# Side-chain choices in a minibinder against a Parapedobacter PIN-family toxin

The target is a putative PIN-family toxin component of a toxin-antitoxin system from Parapedobacter, possibly a single domain of it: MARSHKKALVIDTNWYISATINRASRRTLYNLLSNPMYTILYCDELIEEYKAVILRDKFKKYIRLQQAKRFIELIIPILSFVKIKSDVRASRDSNDNYLLSLSKDGAADYLITGDPDLLVLKQYGQTKILTMKEFLEI

The starting binder has 64 residues: QSRAELLRRLRRFFREEFPEFRRRRRAVRAAGDGDDEVEAYLTKFGDDAEDEDDDDDEFDDEEE

A model of the two together, with the target as the first chain:
């Protein structure tokens, strides 16, 4: 019968960082990854940002480098890759513009973030921008 | 590898590594070595109330 229409999600890099070290975040992320109605998008820039943050000295007290590397290696095959082509500059924080580019080029239905600089936009093209709490209440 | 197998491997990784993460976080906090930025990541979605001994089964049930 009916083709199910998967929703395309972009999840802010901070969620992957949190899921590396926080139990509730891991549970939430795993539930999203395992839901067949979702396609969760990523790009190279997201992986680069994850690595840049988790490798900071302040994180070494909490997680070994090899654990962080293994986490991301296990996640990537479950995600859907997008090669970013758009040069989006809508956010004041230039570090966040790749999430908007990813959302545009991947045709994301939702960008899930806690970042006020992204949340203030409310929407970008077809992409609704909301918190994880708001997304889970839909 | 199938998607189901990938998810099982991820869940096993979480189950096997999570106790070490919690022990390290507790040791960091007990020593007064906590970093405010890292602790913000830990509590942002957050709940220290789940630090205690409820961790062993939530990733074993594949059918929910």
């Amino acid at each position: 019968m009916a083709r199910s229409h998967k929703k395309a999600l972009v999840i802010d890099t901070n969620w992957y960082i949190s899921a590396t070290i926080n139990r509730a975040s891991r549970r939430t992320l795993y539930n999203l990854l395992s839901n067949p109605m979702y396609t969760i998008l990523y790009c190279d820039e997201l992986i680069e940002e994850y690595k840049a943050v988790i490798l900071r000295d302040k994180f070494k007290k909490y997680i070994r480098l090899q654990q962080a590397k293994r986490f991301i290696e296990l996640i990537i095959p479950i995600l859907s890759f997008v090669k970013i082509k758009s040069d989006v500059r809508a956010s004041r924080d230039s570090n966040d513009n790749y999430l908007l580019s990813l959302s545009k080029d991947g045709a994301a239905d939702y960008l899930i973030t806690g970042d006020p600089d992204l949340l203030v936009l409310k929407q970008y093209g077809q992409t609704k921008i909301l918190t994880m709490k708001e997304f889970l209440e839909i | 590898q199938s998607r189901a197998e990938l998810l099982r491997r991820l869940r096993r990784f979480f189950r096997e590594e999570f106790p070490e993460f919690r022990r390290r976080r507790r040791a960091v906090r007990a020593a007064g070595d906590g970093d405010d930025e890292v602790e913000a990541y830990l509590t942002k979605f957050g709940d220290d109330a789940e630090d205690e001994d409820d961790d062993d089964d939530e990733f074993d049930d594949e059918e929910e």

The site is mostly helical and rich in arginine and lysine. The binder's first helix runs from a hydrophobic patch around target Tyr30, Phe71 and Ile78 to target Tyr62. Its second helix lies against target Ile21, Phe59 and Tyr62, and its acidic tail passes target Arg23 and Arg27.

All structures and binding outcomes here are computed, not measured. Each candidate is compared with its parent, the best design so far.

## The start of the first helix and the acidic tail

The first candidate carries Leu6Arg, replacing a first-helix leucine that rests on target Pro77 and Ile78. Introducing it leaves predicted affinity about where it was. The arginine keeps both contacts and hydrogen-bonds to the backbone of target Pro77, while binder Leu10 loses target Leu74. Arginine's long aliphatic stem probably stands in for leucine.

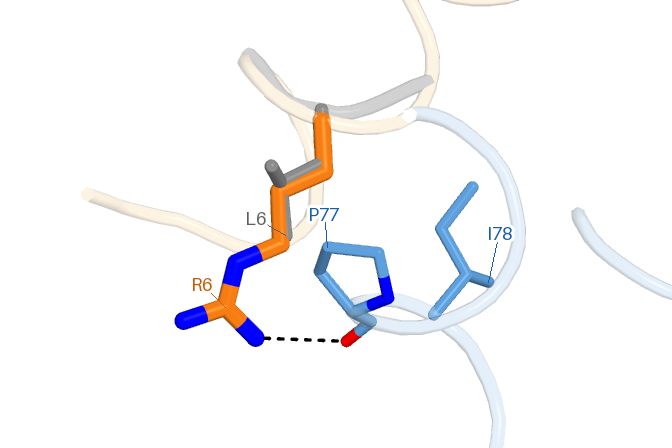
Leu6Arg beside target Pro77 and Ile78, with the old side chain gray, the new one orange and target residues blue. These views use one predicted model apiece and draw its polar contacts as dashes; only those that persist from model to model count as bonds in the text.

Phe59Ser removes a tail ring that lies against target Arg27 and Tyr30. Modelled binding is essentially unaffected. Serine makes no lasting contact, which suggests that the ring's packing contributes little.

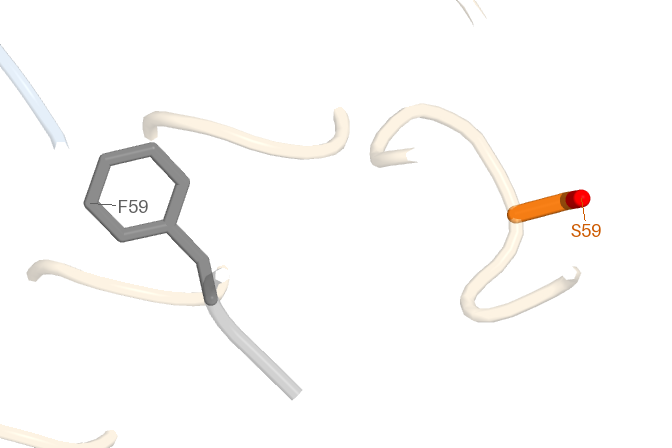
Phe59Ser, with the old binder laid onto the new pose and no target residue near enough to draw.

Glu58Lys reverses a tail charge that forms salt bridges with target Arg23 and Arg27. It seems inconsequential for predicted binding. Lysine finds no stable partner, and binder Glu20 loses its hydrogen bond to target Gln67. Salt bridges from a loop may be worth little because water competes for the charges.

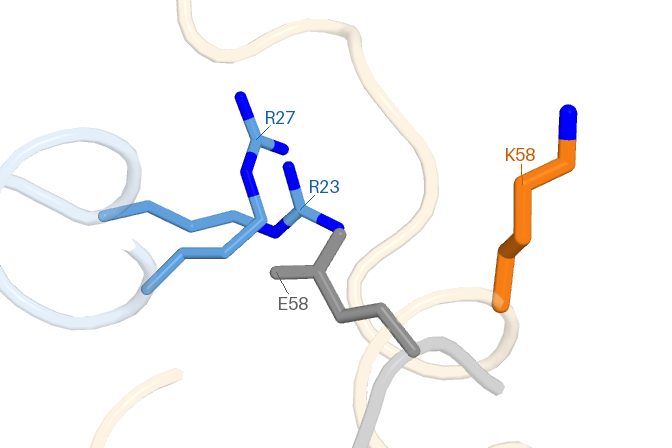
Glu58Lys with target Arg23 and Arg27.

Glu58Asp shortens the same bridging side chain but preserves its charge. The binder roughly keeps its computed affinity. Aspartate only grazes target Arg23, and contacts around target Gln67 rearrange. Again the bridges look dispensable.

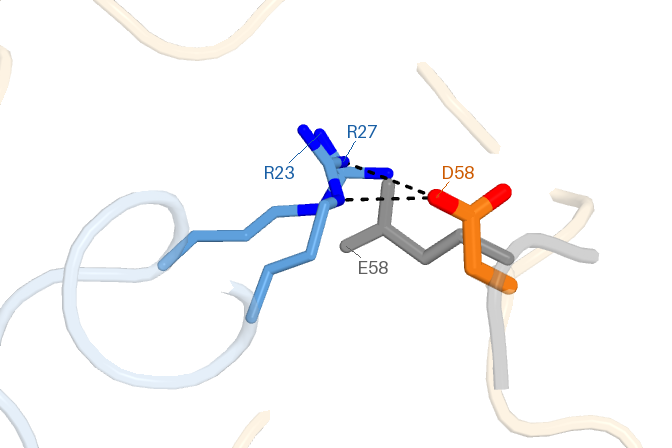
Glu58Asp with target Arg23 and Arg27.

## The second helix and the loop beyond it

Glu39Asp comes paired with Glu50Leu. Binder Glu39, in the second helix, hydrogen-bonds to target Tyr62, while loop residue Glu50 just brushes target Ala24. Predicted binding hardly changes. Asp39 loses the bond, Leu50 stays peripheral, and binder Leu10 and Phe21 shed some packing. Unless the two effects cancel, that hydrogen bond is probably not essential.

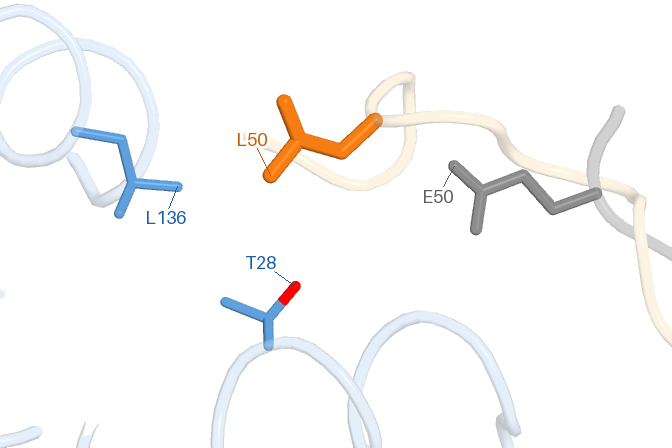
Glu50Leu with target Thr28 and Leu136, the old binder laid onto the new pose.

Leu42Phe enlarges a second-helix residue that sits against target Ile21 and makes a backbone hydrogen bond to target Asn22. The mutation appears neutral in the model. The ring keeps those contacts and adds packing against target Asn22 and Tyr62, so broader contact alone seems insufficient here.

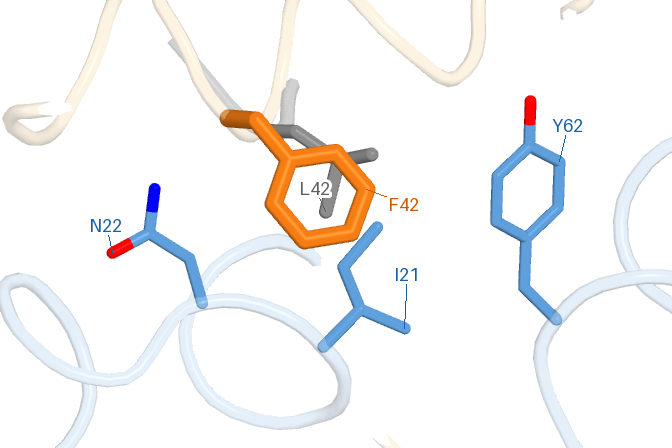
Leu42Phe with target Ile21, Asn22 and Tyr62.

Back in the tail, Glu58Gln neutralizes the partner of target Arg23 and Arg27. Introducing it leaves expected affinity much the same, so the starting design is still the parent. Glutamine simply leans on target Arg27. With negative, neutral and positive residues faring alike, charge at this position appears unimportant.

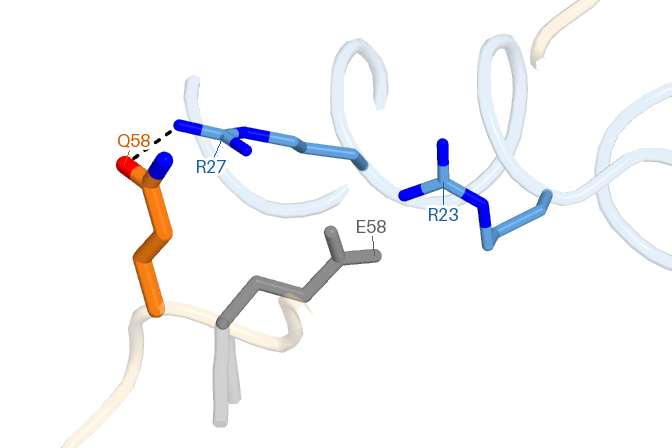
Glu58Gln with target Arg23 and Arg27.

Leu42Tyr puts a phenol in place of the leucine beside target Ile21 and Asn22. Predicted binding improves, and this candidate becomes the parent. Tyrosine packs against target Ile21, Asn22 and Tyr62 and retains the backbone bond. Neighboring binder Tyr41 gains packing on target Ser18 and a backbone hydrogen bond to target Asn22.

Phenylalanine reaches the same residues without the benefit, which points to the hydroxyl. It has no evident hydrogen bond to the target, but it may suit a partly polar edge or help settle the helix.

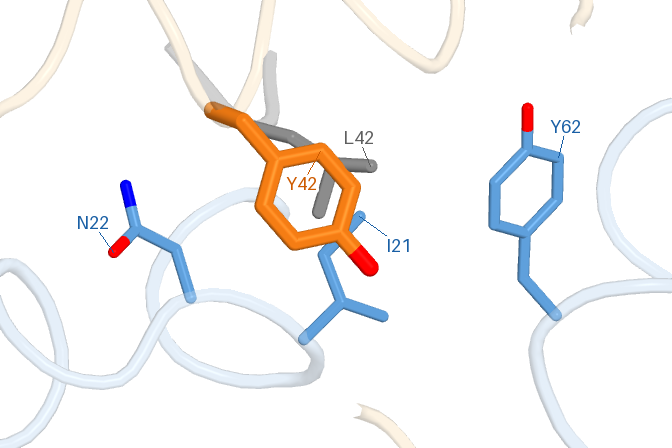
Leu42Tyr with target Ile21, Asn22 and Tyr62.

The next candidate combines Glu39Lys with Tyr42Val. Both old residues touch target Tyr62, and Tyr42 also covers target Ile21 and Asn22. The pair seems unfavorable to modelled binding and is dropped. Lys39 has no steady contact, Val42 falls short of target Tyr62, and binder Tyr41 loses hydrogen bonds to target Asn14 and Asn22. Lost packing or added positive charge near a basic surface could each be responsible.

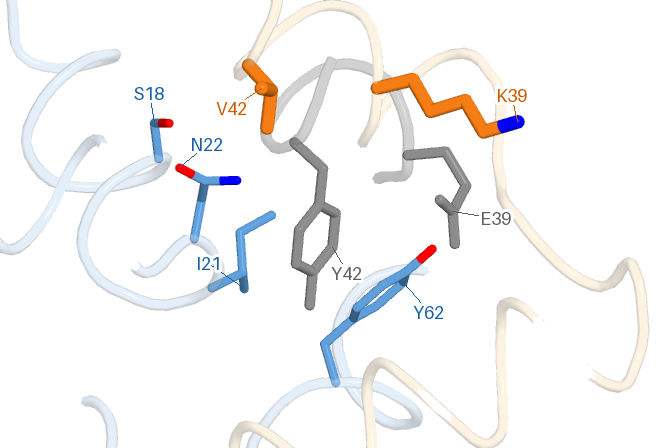
Tyr42Val and Glu39Lys with target Ser18, Ile21, Asn22 and Tyr62.

## Along the first helix

Phe21Leu trims a binder residue that lies against target Ile63 and Gln67. Introducing it raises predicted affinity, and it is carried forward alongside Tyr42. Leucine retains only the contact with target Ile63, so the contacts do not explain the gain. A smaller side chain with a strong helical preference may simply fit more comfortably.

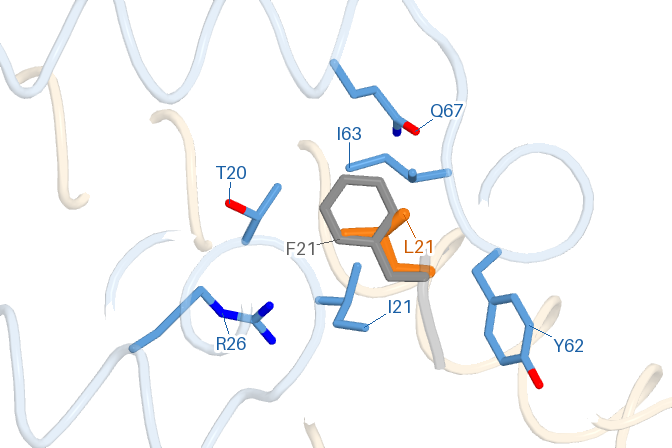
Phe21Leu with target Thr20, Ile21, Arg26, Tyr62, Ile63 and Gln67.

Leu6Ile and Glu39Lys together alter the leucine on target Pro77 and Ile78 and the glutamate bonded to target Tyr62. Computed binding suffers badly, and the parent stays. Ile6 keeps the same partners, while Lys39 again has none. Binder Arg25 loses target Tyr62, although binder Asp33 gains a salt bridge to target Lys61.

Lys39 is suspect because both candidates containing it do worse. It is not tested alone, however, and a beta-branched isoleucine could also strain the helix.

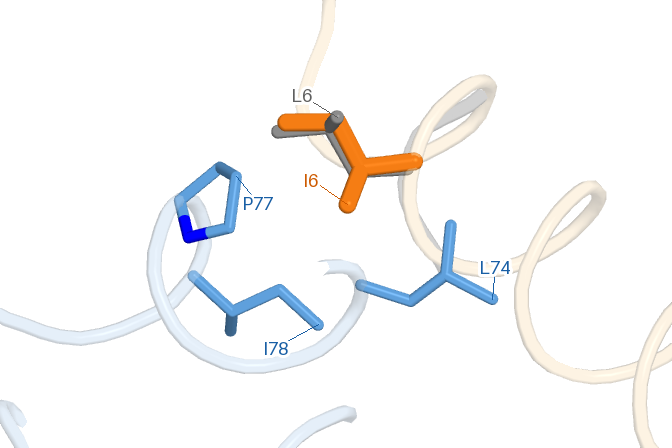
Leu6Ile with target Leu74, Pro77 and Ile78.

Arg11Lys changes a residue that, in this parent, both packs against and hydrogen-bonds to target Tyr30. The swap seems to matter little to predicted binding and is not kept. Lysine preserves the packing without the bond, suggesting that the bond adds little.

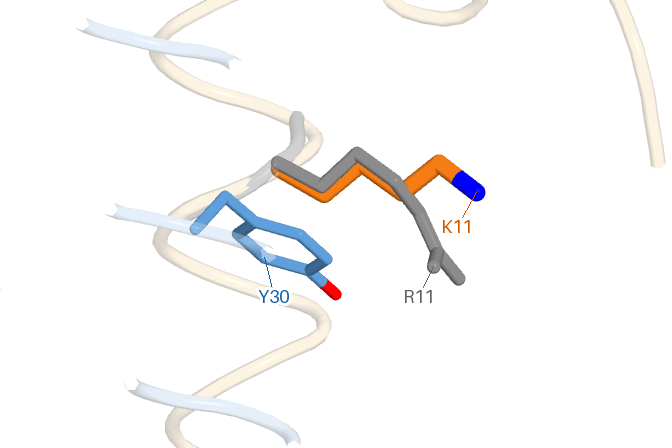
Arg11Lys with target Tyr30.

Glu17Thr comes with Gly34Ala. Binder Glu17 forms a salt bridge with target Arg64 and a hydrogen bond with target Gln67, while Gly34, in the loop between the helices, skims target Tyr62. Introducing both raises modelled affinity, making this the new parent.

Thr17 hydrogen-bonds to target Arg26 and rests on target Gln67, whereas Ala34 remains marginal. Binder Leu10 gains target Phe71, binder Leu21 gains target Ile21, and binder Phe14 makes a backbone hydrogen bond to target Arg26, though binder Tyr42 loses its backbone bond. The first helix may be better seated, but alanine could also stiffen the loop, so neither mutation gets sole credit.

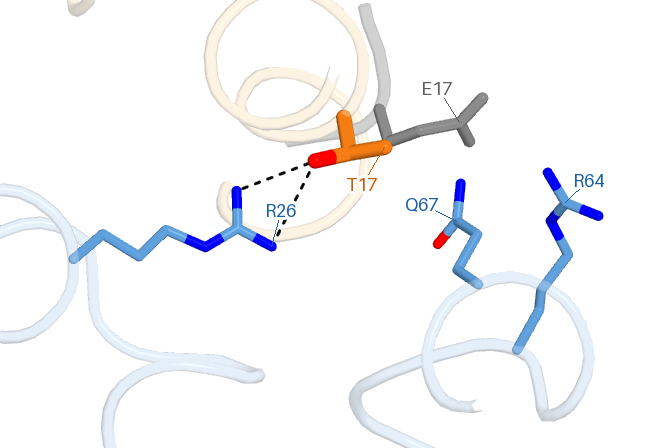
Glu17Thr with target Arg26, Arg64 and Gln67.

## Around target Tyr62 and Arg23

Tyr42Met puts a flexible chain in place of the ring spanning target Ile21, Asn22 and Tyr62. Predicted binding suffers, so tyrosine stays. Methionine touches the same residues and restores the backbone bond to target Asn22, but the first helix loses contacts with target Ile63, Arg64 and Gln67. Tyrosine's shape and polar tip may help position both helices.

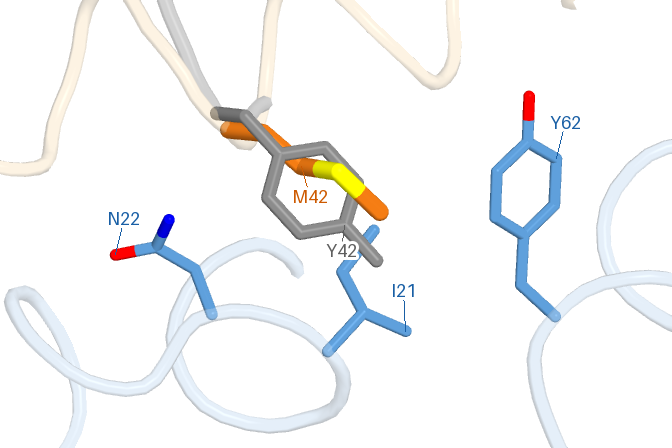
Tyr42Met with target Ile21, Asn22 and Tyr62.

Asp57Gly removes a tail side chain that scarcely reaches target Arg23. It appears inconsequential for computed binding and is not adopted. Glycine makes no persistent contact, consistent with a loosely engaged tail.

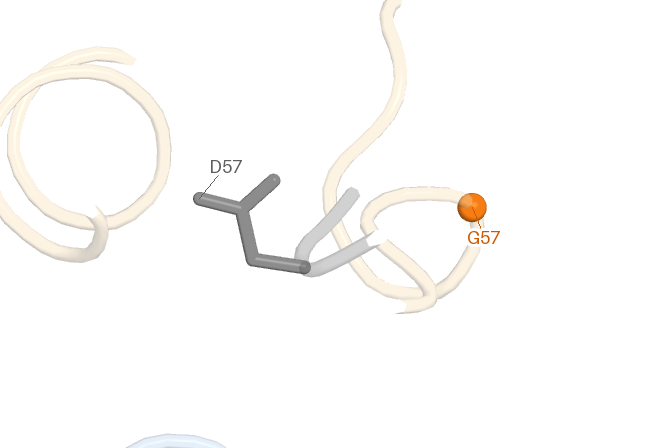
Asp57Gly, with the old binder laid onto the new pose and no target residue near enough to draw.

Val28Leu and Tyr42Phe change a first-helix valine on target Lys61 and Tyr62 and the tyrosine on target Ile21, Asn22 and Tyr62. Introducing them sharply lowers predicted affinity, and the parent stands. Leu28 keeps the same partners, Phe42 trades packing on target Asn22 for a backbone bond, and binder Phe14 and Thr17 lose their hydrogen bonds to target Arg26. The missing hydroxyl fits the earlier comparison at position 42, but extra bulk at position 28 may also shift the helix.

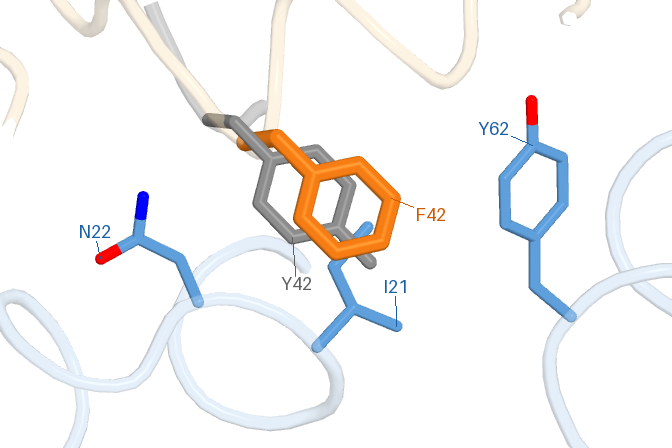
Tyr42Phe with target Ile21, Asn22 and Tyr62.

## The whole interface

The best design carries Glu17Thr, Phe21Leu, Gly34Ala and Leu42Tyr. Its predicted binding is far better than that of the starting design, and its interface is modelled with confidence.

Its sequence is: QSRAELLRRLRRFFRETFPELRRRRRAVRAAGDADDEVEAYYTKFGDDAEDEDDDDDEFDDEEE

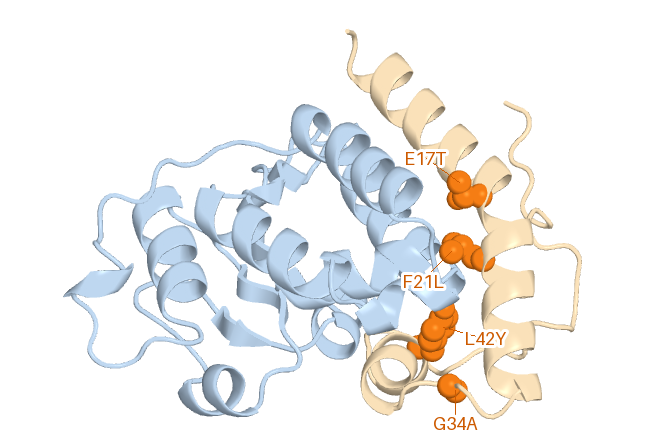
The final complex, with the target pale blue, the binder pale orange and side chains that differ from the start as orange spheres.

The predictions favor a hydrophobic first-helix face, with binder Leu7, Leu10, Phe13 and Phe14 covering the patch around target Tyr30, Phe71 and Ile78. Binder Val28 and Val38 meet target Tyr62, Tyr41 and Phe45 cover target Asn14 and Ser18, and Glu20 and Glu37 pair with target Arg64 and Lys58, respectively. These roles rest on modelled contacts rather than single mutations.

The clearest predicted preferences in the binder are tyrosine at 42, leucine over phenylalanine at 21, and Thr17 together with Ala34. Positions 6 and 11 tolerate the long basic side chains tried, and changes at tail positions 57 to 59 make little difference. The predictions argue against giving up Tyr42 and, less certainly because the evidence comes from paired mutations, against lysine at 39 or added bulk at 28.